Scientist: The target is a thiamine-binding protein domain-containing protein from Bacteroidota.

Target sequence: MEKQVTAEMSFFPVQTGDYKSEINKAIEIIRGFNLEYKIGLLSTTVRGDQTLIFKMVYKVFSSMDEQCKFVLSVKYSNLPL

Starting antibody Fv, numbered sequentially along each chain: VH: QVQLVQSGAEVKKPGSSVKVSCKASGGTSNNFSPSWVRQAPGQGLEWMGWIIRVGGVTNYAQKFQGRVIITADESSNTAYMELNSLKSEDTAVYYCAKPILEVTPSGIVKPGRFLQIWGQGTMVTVSS VL: DIVLTQTPLSLPVSLGDQASISCRSSQSVLHSDGYNYLHWYLQKPGQSPKLLIYKASNRHSGVPDRFSGSGSGTDFTLKISRVEAEDLGVYFCSQSVNVYAQTFGAGTKLELK

Predicted structure:
């Protein structure tokens, strides 16, 4: 049974002059998960099954850990938004 | 225009395994999440499972759990379906198929939940 | 698992006839997002299935308007207003309301009398 979760994600690369390239890499990982998403001005909102949402967040972190230093901020909600 | 091209027909003995490939060509997208569907001769369609390439996430229909392995190459648009412990009832055409994403006017990208693009099918015959 | 029951299993027609195919689900296919995840595919002889109707009533690109889908919840219908020779084949309904357990109906063969 699917359990719907919303994640609001902000990816902040640090210690790099090419921060837009690193943000785009993180966004491309999100695009690959076949989840509902919207790229906003300050954050990306992703909605879908709980298992996929947490796997997606893990993949963003683990993949970008090999690319740059960053702060990843995530808010999760189980509300029907 | 995206096309899915599958590997050629195979003849297998009971107890063996088969691995069918499915390659996307024409267009590219990091949203590569094909499903596998089979059809025994003269029968209906049977969903087997899917993979999300970027995360290596798979899901299998309960009937095939433990016998099917779906994989994908990270560096290419190619997915594979391996079916183990073959029996004569596994004789079928095996299809890969994938969705195309919907984007709403407000910019929300919706997950693909229906199959728009189908491969040509791969006949797998299991006989003694 | 959601069982999809198609009726009839065989539908003999003459060209120009109106045709109607039913798909009934054992559980609702209405998702919490408000959409019915019930789809229709046509498989012509010797070909792969092709999408006709998605989310109960939306025609896929290139599908003639003589095809229409309707229904909600558990009871769905595909109608063809005037059957043409290119419409012959097997029609399958499918549900994806639960992406972890997708299913197909057994099919309805549309064939000439």
């Amino acid at each position: 049974m699917e359990k719907q979760v919303t994640a609001e994600m902000s990816f902040f690369p640090v210690q790099t002059g090419d921060y837009k390239s690193e943000i785009n890499k993180a966004i491309e990982i999100i695009r690959g998960f076949n989840l509902e998403y919207k790229i906003g001005l300050l954050s990306t909102t992703v909605r879908g099954d709980q298992t996929l949402i947490f796997k997606m967040v893990y993949k963003v972190f683990s993949s970008m850990d090999e690319q740059c230093k960053f702060v990843l901020s995530v808010k999760y909600s189980n509300l029907p938004l | 225009q995206v096309q899915l091209v599958q590997s050629g027909a195979e003849v297998k003995k009971p107890g063996s395994s088969v691995k069918v490939s499915c390659k996307a060509s024409g267009g590219t997208s990091n949203n590569f999440s094909p499903s596998w569907v089979r059809q025994a001769p003269g029968q209906g369609l049977e969903w087997m499972g899917w993979i999300i390439r970027v995360g290596g996430v798979t899901n299998y229909a309960q009937k095939f759990q433990g016998r099917v392995i779906i994989t994908a190459d990270e560096s290419s648009n190619t997915a594979y379906m391996e079916l183990n412990s073959l029996k004569s009832e596994d004789t079928a055409v095996y299809y890969c198929a994938k969705p195309i994403l919907e984007v709403t006017p407000s910019g929300i990208v919706k997950p693909g939940r229906f199959l728009q693009i189908w491969g040509q099918g791969t006949m797998v015959t299991v006989s003694s | 698992d959601i069982v999809l029951t198609q009726t009839p299993l065989s539908l003999p027609v003459s060209l120009g006839d109106q045709a109607s195919i039913s798909c009934r689900s054992s559980q609702s296919v209405l998702h919490s997002d408000g959409y019915n995840y019930l789809h229709w595919y046509l498989q012509k002889p010797g070909q792969s299935p092709k999408l006709l109707i998605y989310k109960a009533s939306n025609r896929h690109s290139g599908v003639p308007d003589r095809f229409s889908g309707s229904g909600s919840g558990t009871d769905f219908t595909l109608k063809i207003s005037r059957v043409e020779a290119e419409d012959l084949g097997v029609y399958f309904c499918s549900q994806s309301v639960n992406v972890y357990a997708q299913t197909f109906g057994a099919g309805t063969k549309l064939e000439l009398k």

Colleague: All structures and binding effects here are computed judgments about a modelled interface, not measurements.

Scientist: The first trial is heavy-chain Gly107Tyr/Arg113His with light-chain Val99Ile. Gly107 grazes target Tyr37 and Lys38, Arg113 forms a salt bridge with target Glu2, and Val99's backbone hydrogen-bonds to that glutamate. What is the expected affinity change?

Colleague: A large predicted decrease. No reliable pose emerges, so the cause is uncertain. Histidine may replace arginine's charge poorly, or tyrosine may crowd the CDR-H3 loop.

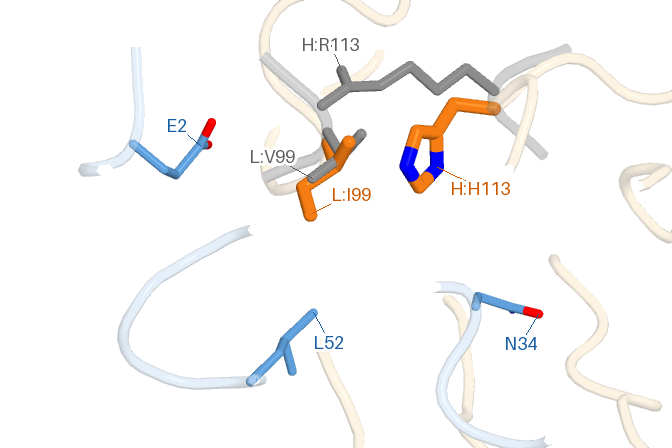
Light-chain Val99Ile and heavy-chain Arg113His are shown with target Glu2, Asn34 and Leu52, with old side chains gray, new ones orange and target residues blue. Dashes in these pictures mark polar contacts in a single prediction; the discussion ignores those that don't recur across predictions.

Scientist: Heavy-chain Ile108 lies against target Glu36 and Lys38. Tell me whether Ile108Thr, together with light-chain Val99Ile, affects binding.

Colleague: It seems to: predicted binding improves, and this becomes the template. Thr108 keeps the Glu36 contact, while Ile99 adds packing against target Glu2 to its backbone hydrogen bond. A small polar residue may suit the charged surroundings of position 108, though neither substitution is isolated.

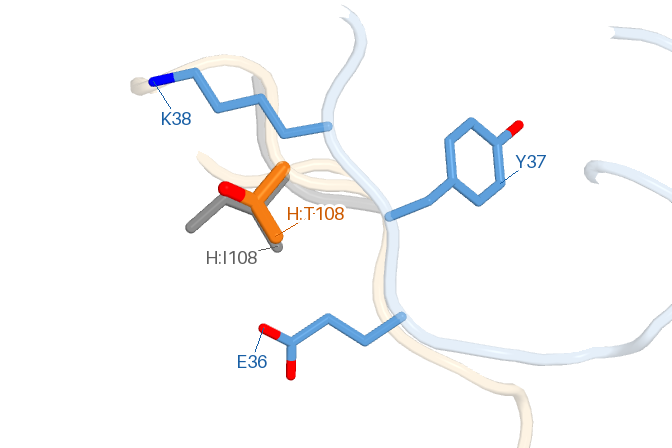
Heavy-chain Ile108Thr is shown with target Glu36, Tyr37 and Lys38.

Scientist: In CDR-H2, Ile52 rests on target Phe33 and Leu52, and Val54 on target Ile29, Gly32 and Phe33. Would heavy-chain Ile52Gln/Val54Ile hurt the grip?

Colleague: Yes, predicted binding weakens greatly. Gln52 hydrogen-bonds to the Gly32 backbone but leaves Leu52, and Ile54 trades Ile29 and Gly32 for target Lys59. Both still touch Phe33, but the binder's polar bonds to target Glu2 disappear. Disturbing this hydrophobic patch probably shifts the whole binder.

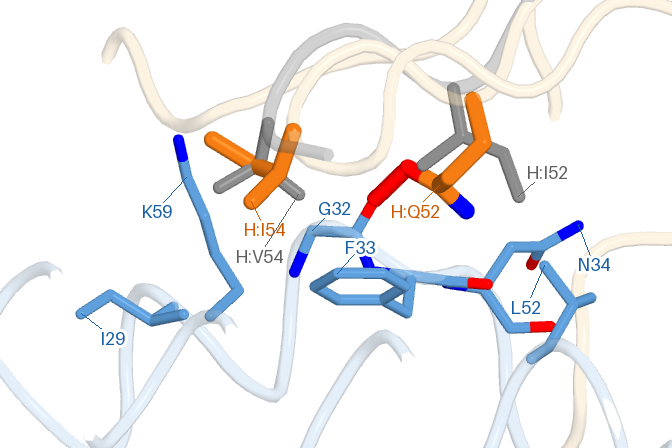
Heavy-chain Ile52Gln/Val54Ile is shown with target Ile29, Gly32, Phe33, Asn34, Leu52 and Lys59.

Scientist: Heavy-chain Lys110 forms a salt bridge with target Glu36, and light-chain Ile99 holds target Glu2. Explain briefly how Lys110His/Ile99Lys changes binding.

Colleague: It is predicted to erode binding severely. Without a trustworthy pose, I can only suggest that histidine gives up the charge pairing, or that lysine fits position 99 poorly despite the nearby acid.

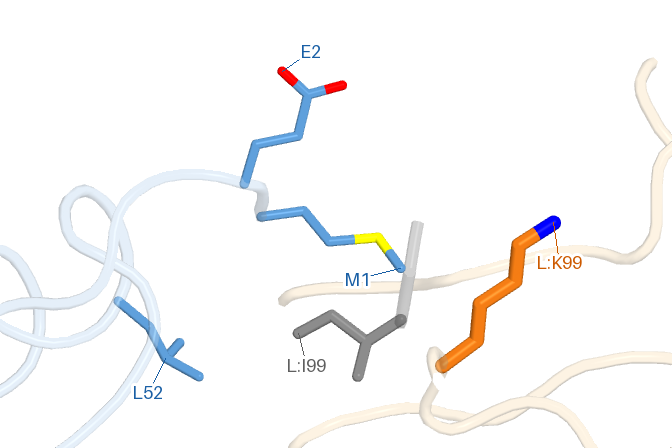
Light-chain Ile99Lys is shown with target Met1, Glu2 and Leu52.

Scientist: On the light chain, Ser32 brushes target Gln4, and Asn98 brushes target Met1 and Glu2. Tyr100 packs against target Glu2 and Asp49, hydrogen-bonding to the latter. Does Ser32His/Asn98Arg/Tyr100Asn strengthen or weaken the complex?

Colleague: It weakens the modelled complex sharply. His32 and Asn100 only skim the target, Arg98 finds no lasting partner, and heavy-chain Arg113 loses its salt bridge. Asparagine is probably too short to replace the tyrosine, though the other substitutions may contribute.

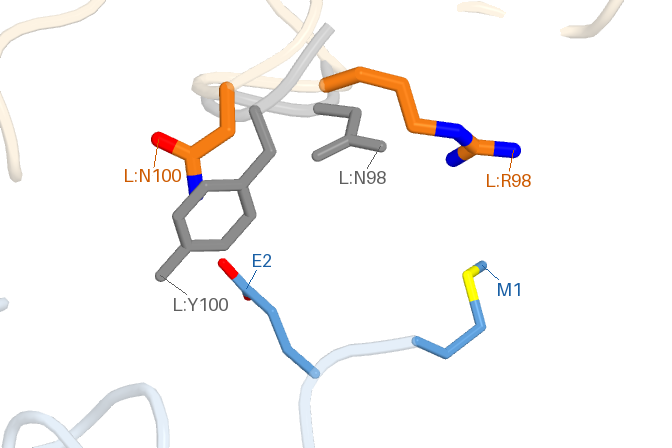
Light-chain Asn98Arg/Tyr100Asn is shown with target Met1 and Glu2, with the old binder laid onto the new pose.

Scientist: Heavy-chain Asn30 hydrogen-bonds to target Glu28, and light-chain Ser96 just reaches target Glu2. What affinity change is expected for Asn30Val/Ser96Ile?

Colleague: None to speak of is predicted, so the template stays. Val30 packs against Glu28 instead, and Ile96 makes no stable contact. The original hydrogen bond appears dispensable.

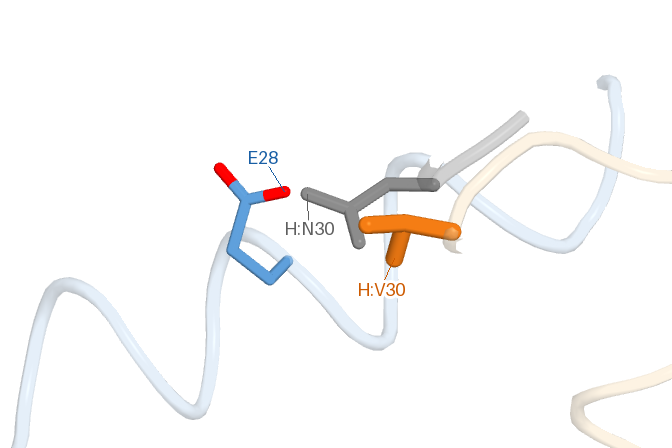
Heavy-chain Asn30Val is shown with target Glu28.

Scientist: Heavy-chain Ser33 grazes target Asn34, while heavy-chain Val109 packs and pairs backbones with target Tyr37. Tell me whether Ser33Thr/Val109Asn affects binding when combined with light-chain Tyr100Met, at the Glu2 and Asp49 contact.

Colleague: It seems to: predicted binding falls steeply. Thr33 packs against Asn34 and Asn109 adds a hydrogen bond to the Tyr37 backbone, but Met100 hardly reaches Asp49, and heavy-chain Lys110 loses its salt bridge. Losing the tyrosine's ring and hydroxyl may again be costly.

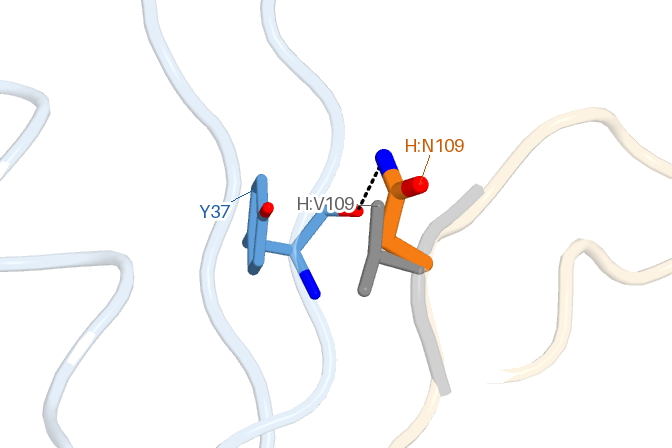
Heavy-chain Val109Asn is shown with target Tyr37.

Scientist: Heavy-chain Val57 leans on target Lys55. Would heavy-chain Val57Thr/Val109Ala with light-chain Asn98Tyr hurt the grip, given that the last two also sit by target Tyr37 and Met1, respectively?

Colleague: Yes, the prediction is far weaker binding, with no dependable pose. Alanine may cover Tyr37 too little, but the three effects cannot be separated.

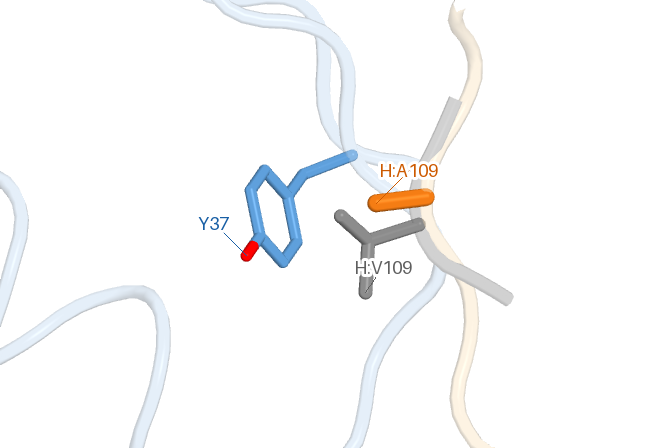
Heavy-chain Val109Ala is shown with target Tyr37.

Scientist: Heavy-chain Ser33 and Leu101 both sit at the fringe of target Asn34. How does Ser33Asn/Leu101Lys change binding?

Colleague: It boosts predicted binding and becomes the template. Asn33 hydrogen-bonds to the backbone of target Gly32, and Lys101 to that of target Arg31. These residues end a helix, where exposed carbonyls typically welcome hydrogen-bond donors, which may explain the pair's gain.

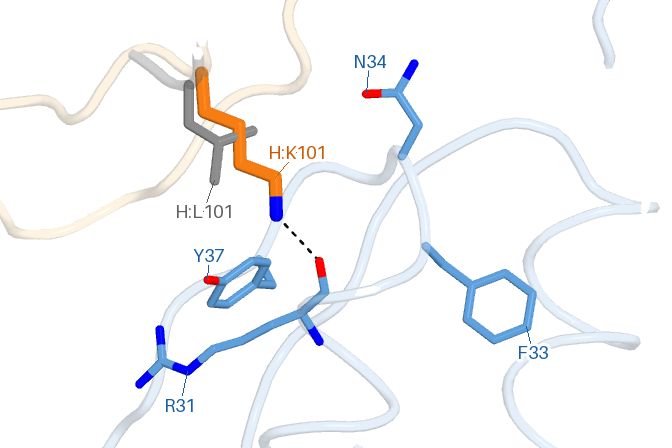
Heavy-chain Leu101Lys is shown with target Arg31, Phe33, Asn34 and Tyr37.

Scientist: Heavy-chain Val57 touches target Lys55, and light-chain His31 touches target Gln4. Does Val57Ile/His31Phe strengthen or weaken the complex?

Colleague: Neither, by the prediction, and the template stands. Ile57 extends to target Phe33 and Leu52, and Phe31 to target Glu2. The extra bulk seems tolerated, but more contact brings no evident benefit.

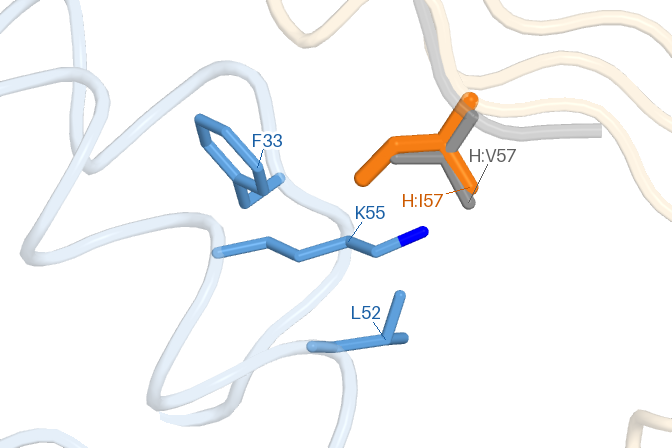
Heavy-chain Val57Ile is shown with target Phe33, Leu52 and Lys55.

Scientist: Heavy-chain Asn33 binds the target Gly32 backbone, heavy-chain Gly55 skims target Phe33, and light-chain Ser32 skims target Gln4. What is the expected affinity change for Asn33Ile/Gly55Arg/Ser32Ala?

Colleague: A large computed decrease. Ile33 packs against target Asn34 but cannot donate the side-chain hydrogen bond, Arg55 approaches the positive target Lys59, and Ala32 loses touch. Both the missing bond and charge repulsion could contribute.

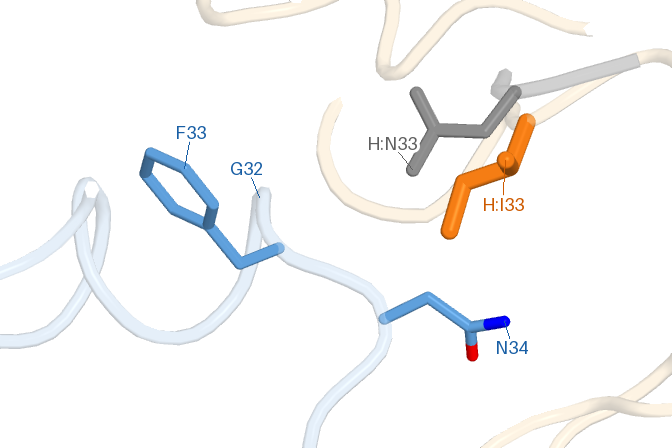
Heavy-chain Asn33Ile is shown with target Gly32, Phe33 and Asn34.

Scientist: Heavy-chain Asn31 lightly touches target Arg31, and heavy-chain Phe32 has no regular partner. Tell me whether Asn31His/Phe32Leu affects binding.

Colleague: It doesn't appear to in the prediction, so neither is kept. His31 settles against Arg31, while Leu32 stays out of contact. The added packing may be too modest to matter, or offset by the leucine.

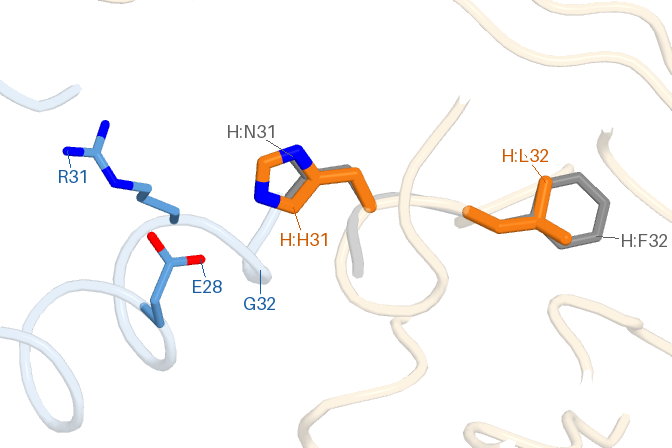
Heavy-chain Asn31His/Phe32Leu is shown with target Glu28, Arg31 and Gly32.

Scientist: Would heavy-chain Asn33Asp/Gly55Thr/Arg113Ser hurt the grip? The old residues meet target Gly32, Phe33 and Glu2, respectively.

Colleague: Yes, expected binding drops heavily. Thr55 packs against Phe33, but Asp33 loses the backbone hydrogen bond and Ser113 loses the salt bridge. Aspartate resembles asparagine in shape yet normally cannot donate to a carbonyl, a plausible part of the loss.

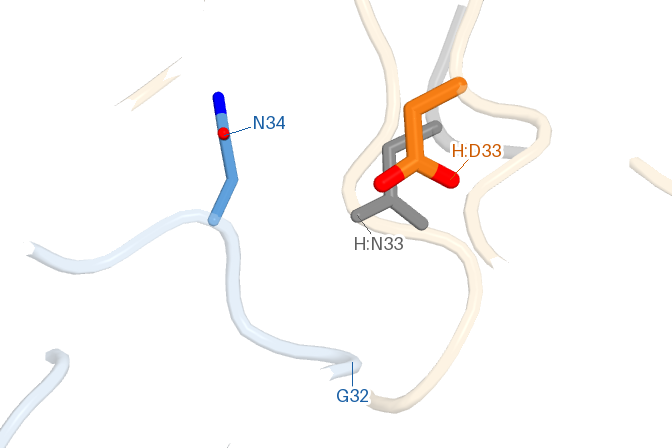
Heavy-chain Asn33Asp is shown with target Gly32 and Asn34.

Scientist: Heavy-chain Val57 contacts target Lys55, and light-chain Tyr100 spans target Glu2 and Asp49. Explain how Val57Gly/Tyr100Arg changes binding.

Colleague: It erodes predicted binding. Arg100 forms a salt bridge with Asp49 and touches target Thr51, but leaves Glu2, while Gly57 scarcely reaches Lys55. The new charge pair apparently cannot repay the packing lost at the two positions.

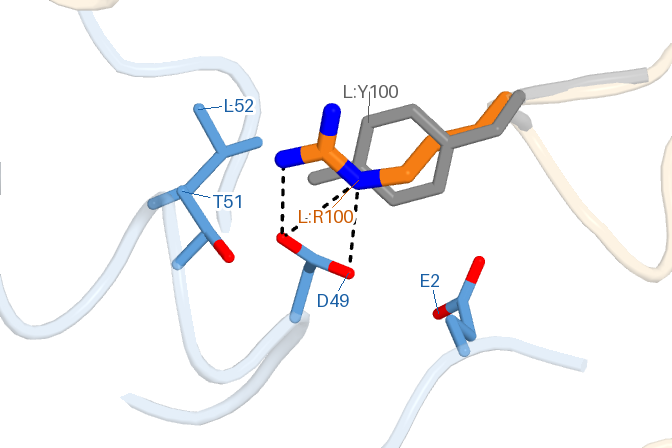
Light-chain Tyr100Arg is shown with target Glu2, Asp49, Thr51 and Leu52.

Scientist: Heavy-chain Asn31 borders target Arg31, and light-chain Ile99 packs and hydrogen-bonds with target Glu2. Does Asn31Asp/Ile99Val strengthen or weaken the complex?

Colleague: It is predicted to do neither, leaving the template unchanged. Asp31 forms no salt bridge, and Val99 keeps both Glu2 interactions. Valine seems about as good as isoleucine here, hinting that heavy-chain Thr108 supplied the earlier gain.

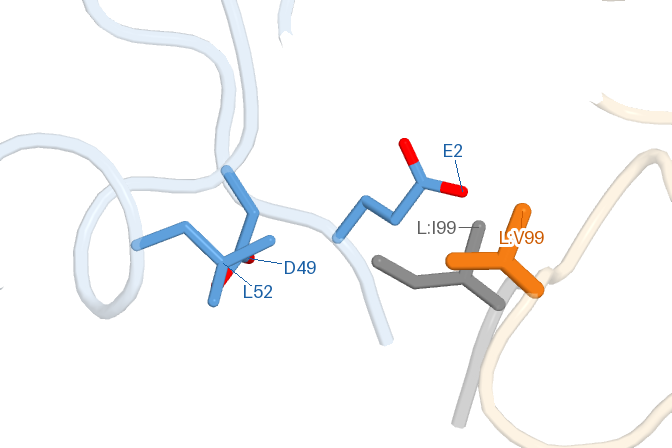
Light-chain Ile99Val is shown with target Glu2, Asp49 and Leu52.

Scientist: Heavy-chain Val54 nestles against target Ile29, Gly32 and Phe33, and light-chain Asn98 now rests on target Met1. What affinity change is expected for Val54Thr/Asn98Ile?

Colleague: A predicted decrease. Thr54 keeps those neighbors and adds target Lys59, but its hydroxyl may suit the hydrophobic patch poorly. Ile98 also leaves Met1, and light-chain packing on target Glu2 and Gln4 thins, so either substitution could be responsible.

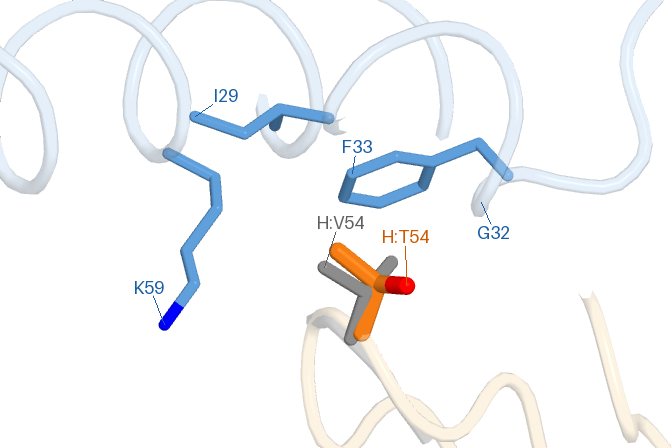
Heavy-chain Val54Thr is shown with target Ile29, Gly32, Phe33 and Lys59.

Scientist: Heavy-chain Gly55 is just within reach of target Phe33, and heavy-chain Thr108 lies on target Glu36. Tell me whether Gly55Arg/Thr108Val affects binding.

Colleague: It seems to: modelled binding weakens greatly. Arg55 packs against Phe33 and target Lys59, and Val108 adds target Lys38, so the contacts don't explain the loss. Position 55 may need glycine's flexibility, or position 108 its hydroxyl.

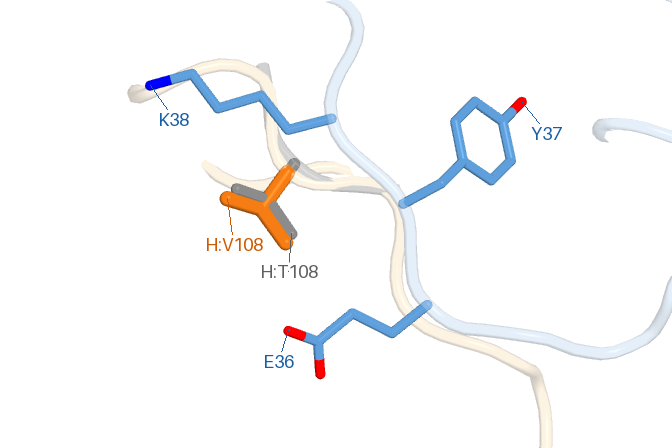
Heavy-chain Thr108Val is shown with target Glu36, Tyr37 and Lys38.

Scientist: Heavy-chain Asn31 grazes target Arg31, while heavy-chain Pro99 and Gln116 make no consistent contact. Would Asn31His/Pro99Ile/Gln116Ala hurt the grip?

Colleague: No, it is predicted to improve it, and this becomes the template. His31 hydrogen-bonds to the target Glu28 backbone and packs against target Arg31 and Gly32. Ile99 reaches target Asn34, which heavy-chain Asn33 also hydrogen-bonds, while Ala116 stays clear. His31 brought no gain alongside Leu32, so its benefit may depend on the accompanying substitutions.

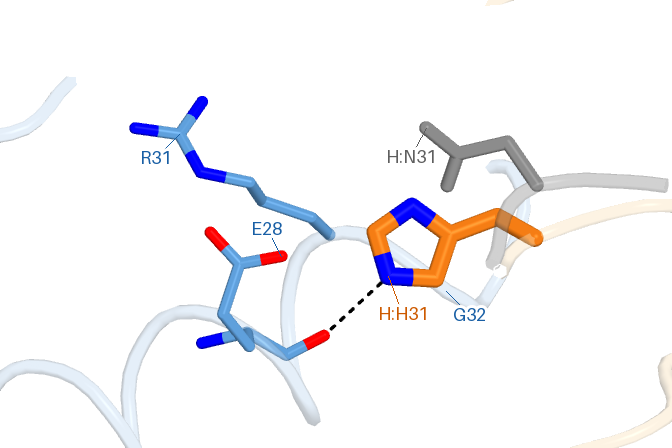
Heavy-chain Asn31His is shown with target Glu28, Arg31 and Gly32.

Scientist: Which design is best overall?

Colleague: That one, with a confidently modelled interface and far better predicted binding than the start. It carries heavy-chain Asn31His/Ser33Asn/Pro99Ile/Leu101Lys/Ile108Thr/Gln116Ala and light-chain Val99Ile.

Final sequence: VH: QVQLVQSGAEVKKPGSSVKVSCKASGGTSNHFNPSWVRQAPGQGLEWMGWIIRVGGVTNYAQKFQGRVIITADESSNTAYMELNSLKSEDTAVYYCAKIIKEVTPSGTVKPGRFLAIWGQGTMVTVSS VL: DIVLTQTPLSLPVSLGDQASISCRSSQSVLHSDGYNYLHWYLQKPGQSPKLLIYKASNRHSGVPDRFSGSGSGTDFTLKISRVEAEDLGVYFCSQSVNIYAQTFGAGTKLELK

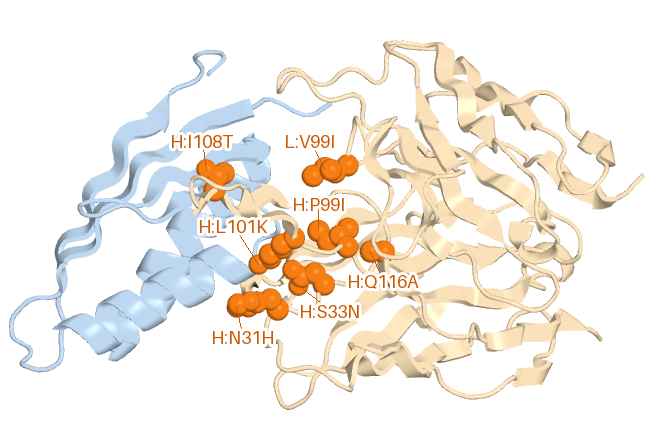
The whole final complex is shown, with the target pale blue, the binder pale orange and side chains that differ from the start as orange spheres.

Scientist: What does this target want from a binder?

Colleague: The predictions favor hydrogen-bond donors facing the target's helix backbone at Glu28, Arg31 and Gly32, here heavy-chain His31, Lys101 and Asn33, with heavy-chain Ile99 against target Asn34. They favor aliphatic side chains around target Phe33 and Lys55: heavy-chain Ile52, Val54 and valine or isoleucine at 57.

Along the target strand from Glu36 to Lys38, they favor the backbone hydrogen bonds of heavy-chain Ser106 and Val109, supported by Thr108, Lys110 and Pro111. Target Glu2 and Asp49 appear best served by heavy-chain Arg113, light-chain Tyr100 and valine or isoleucine at light-chain 99.

They argue against polar replacements at heavy-chain 52 and 54, losing the donor at heavy-chain 33, and replacing heavy-chain Gly55 and Arg113 or light-chain Asn98 and Tyr100. Because the substitutions came in groups, each preference is an inference, and extra contacts alone do not reliably improve predicted binding.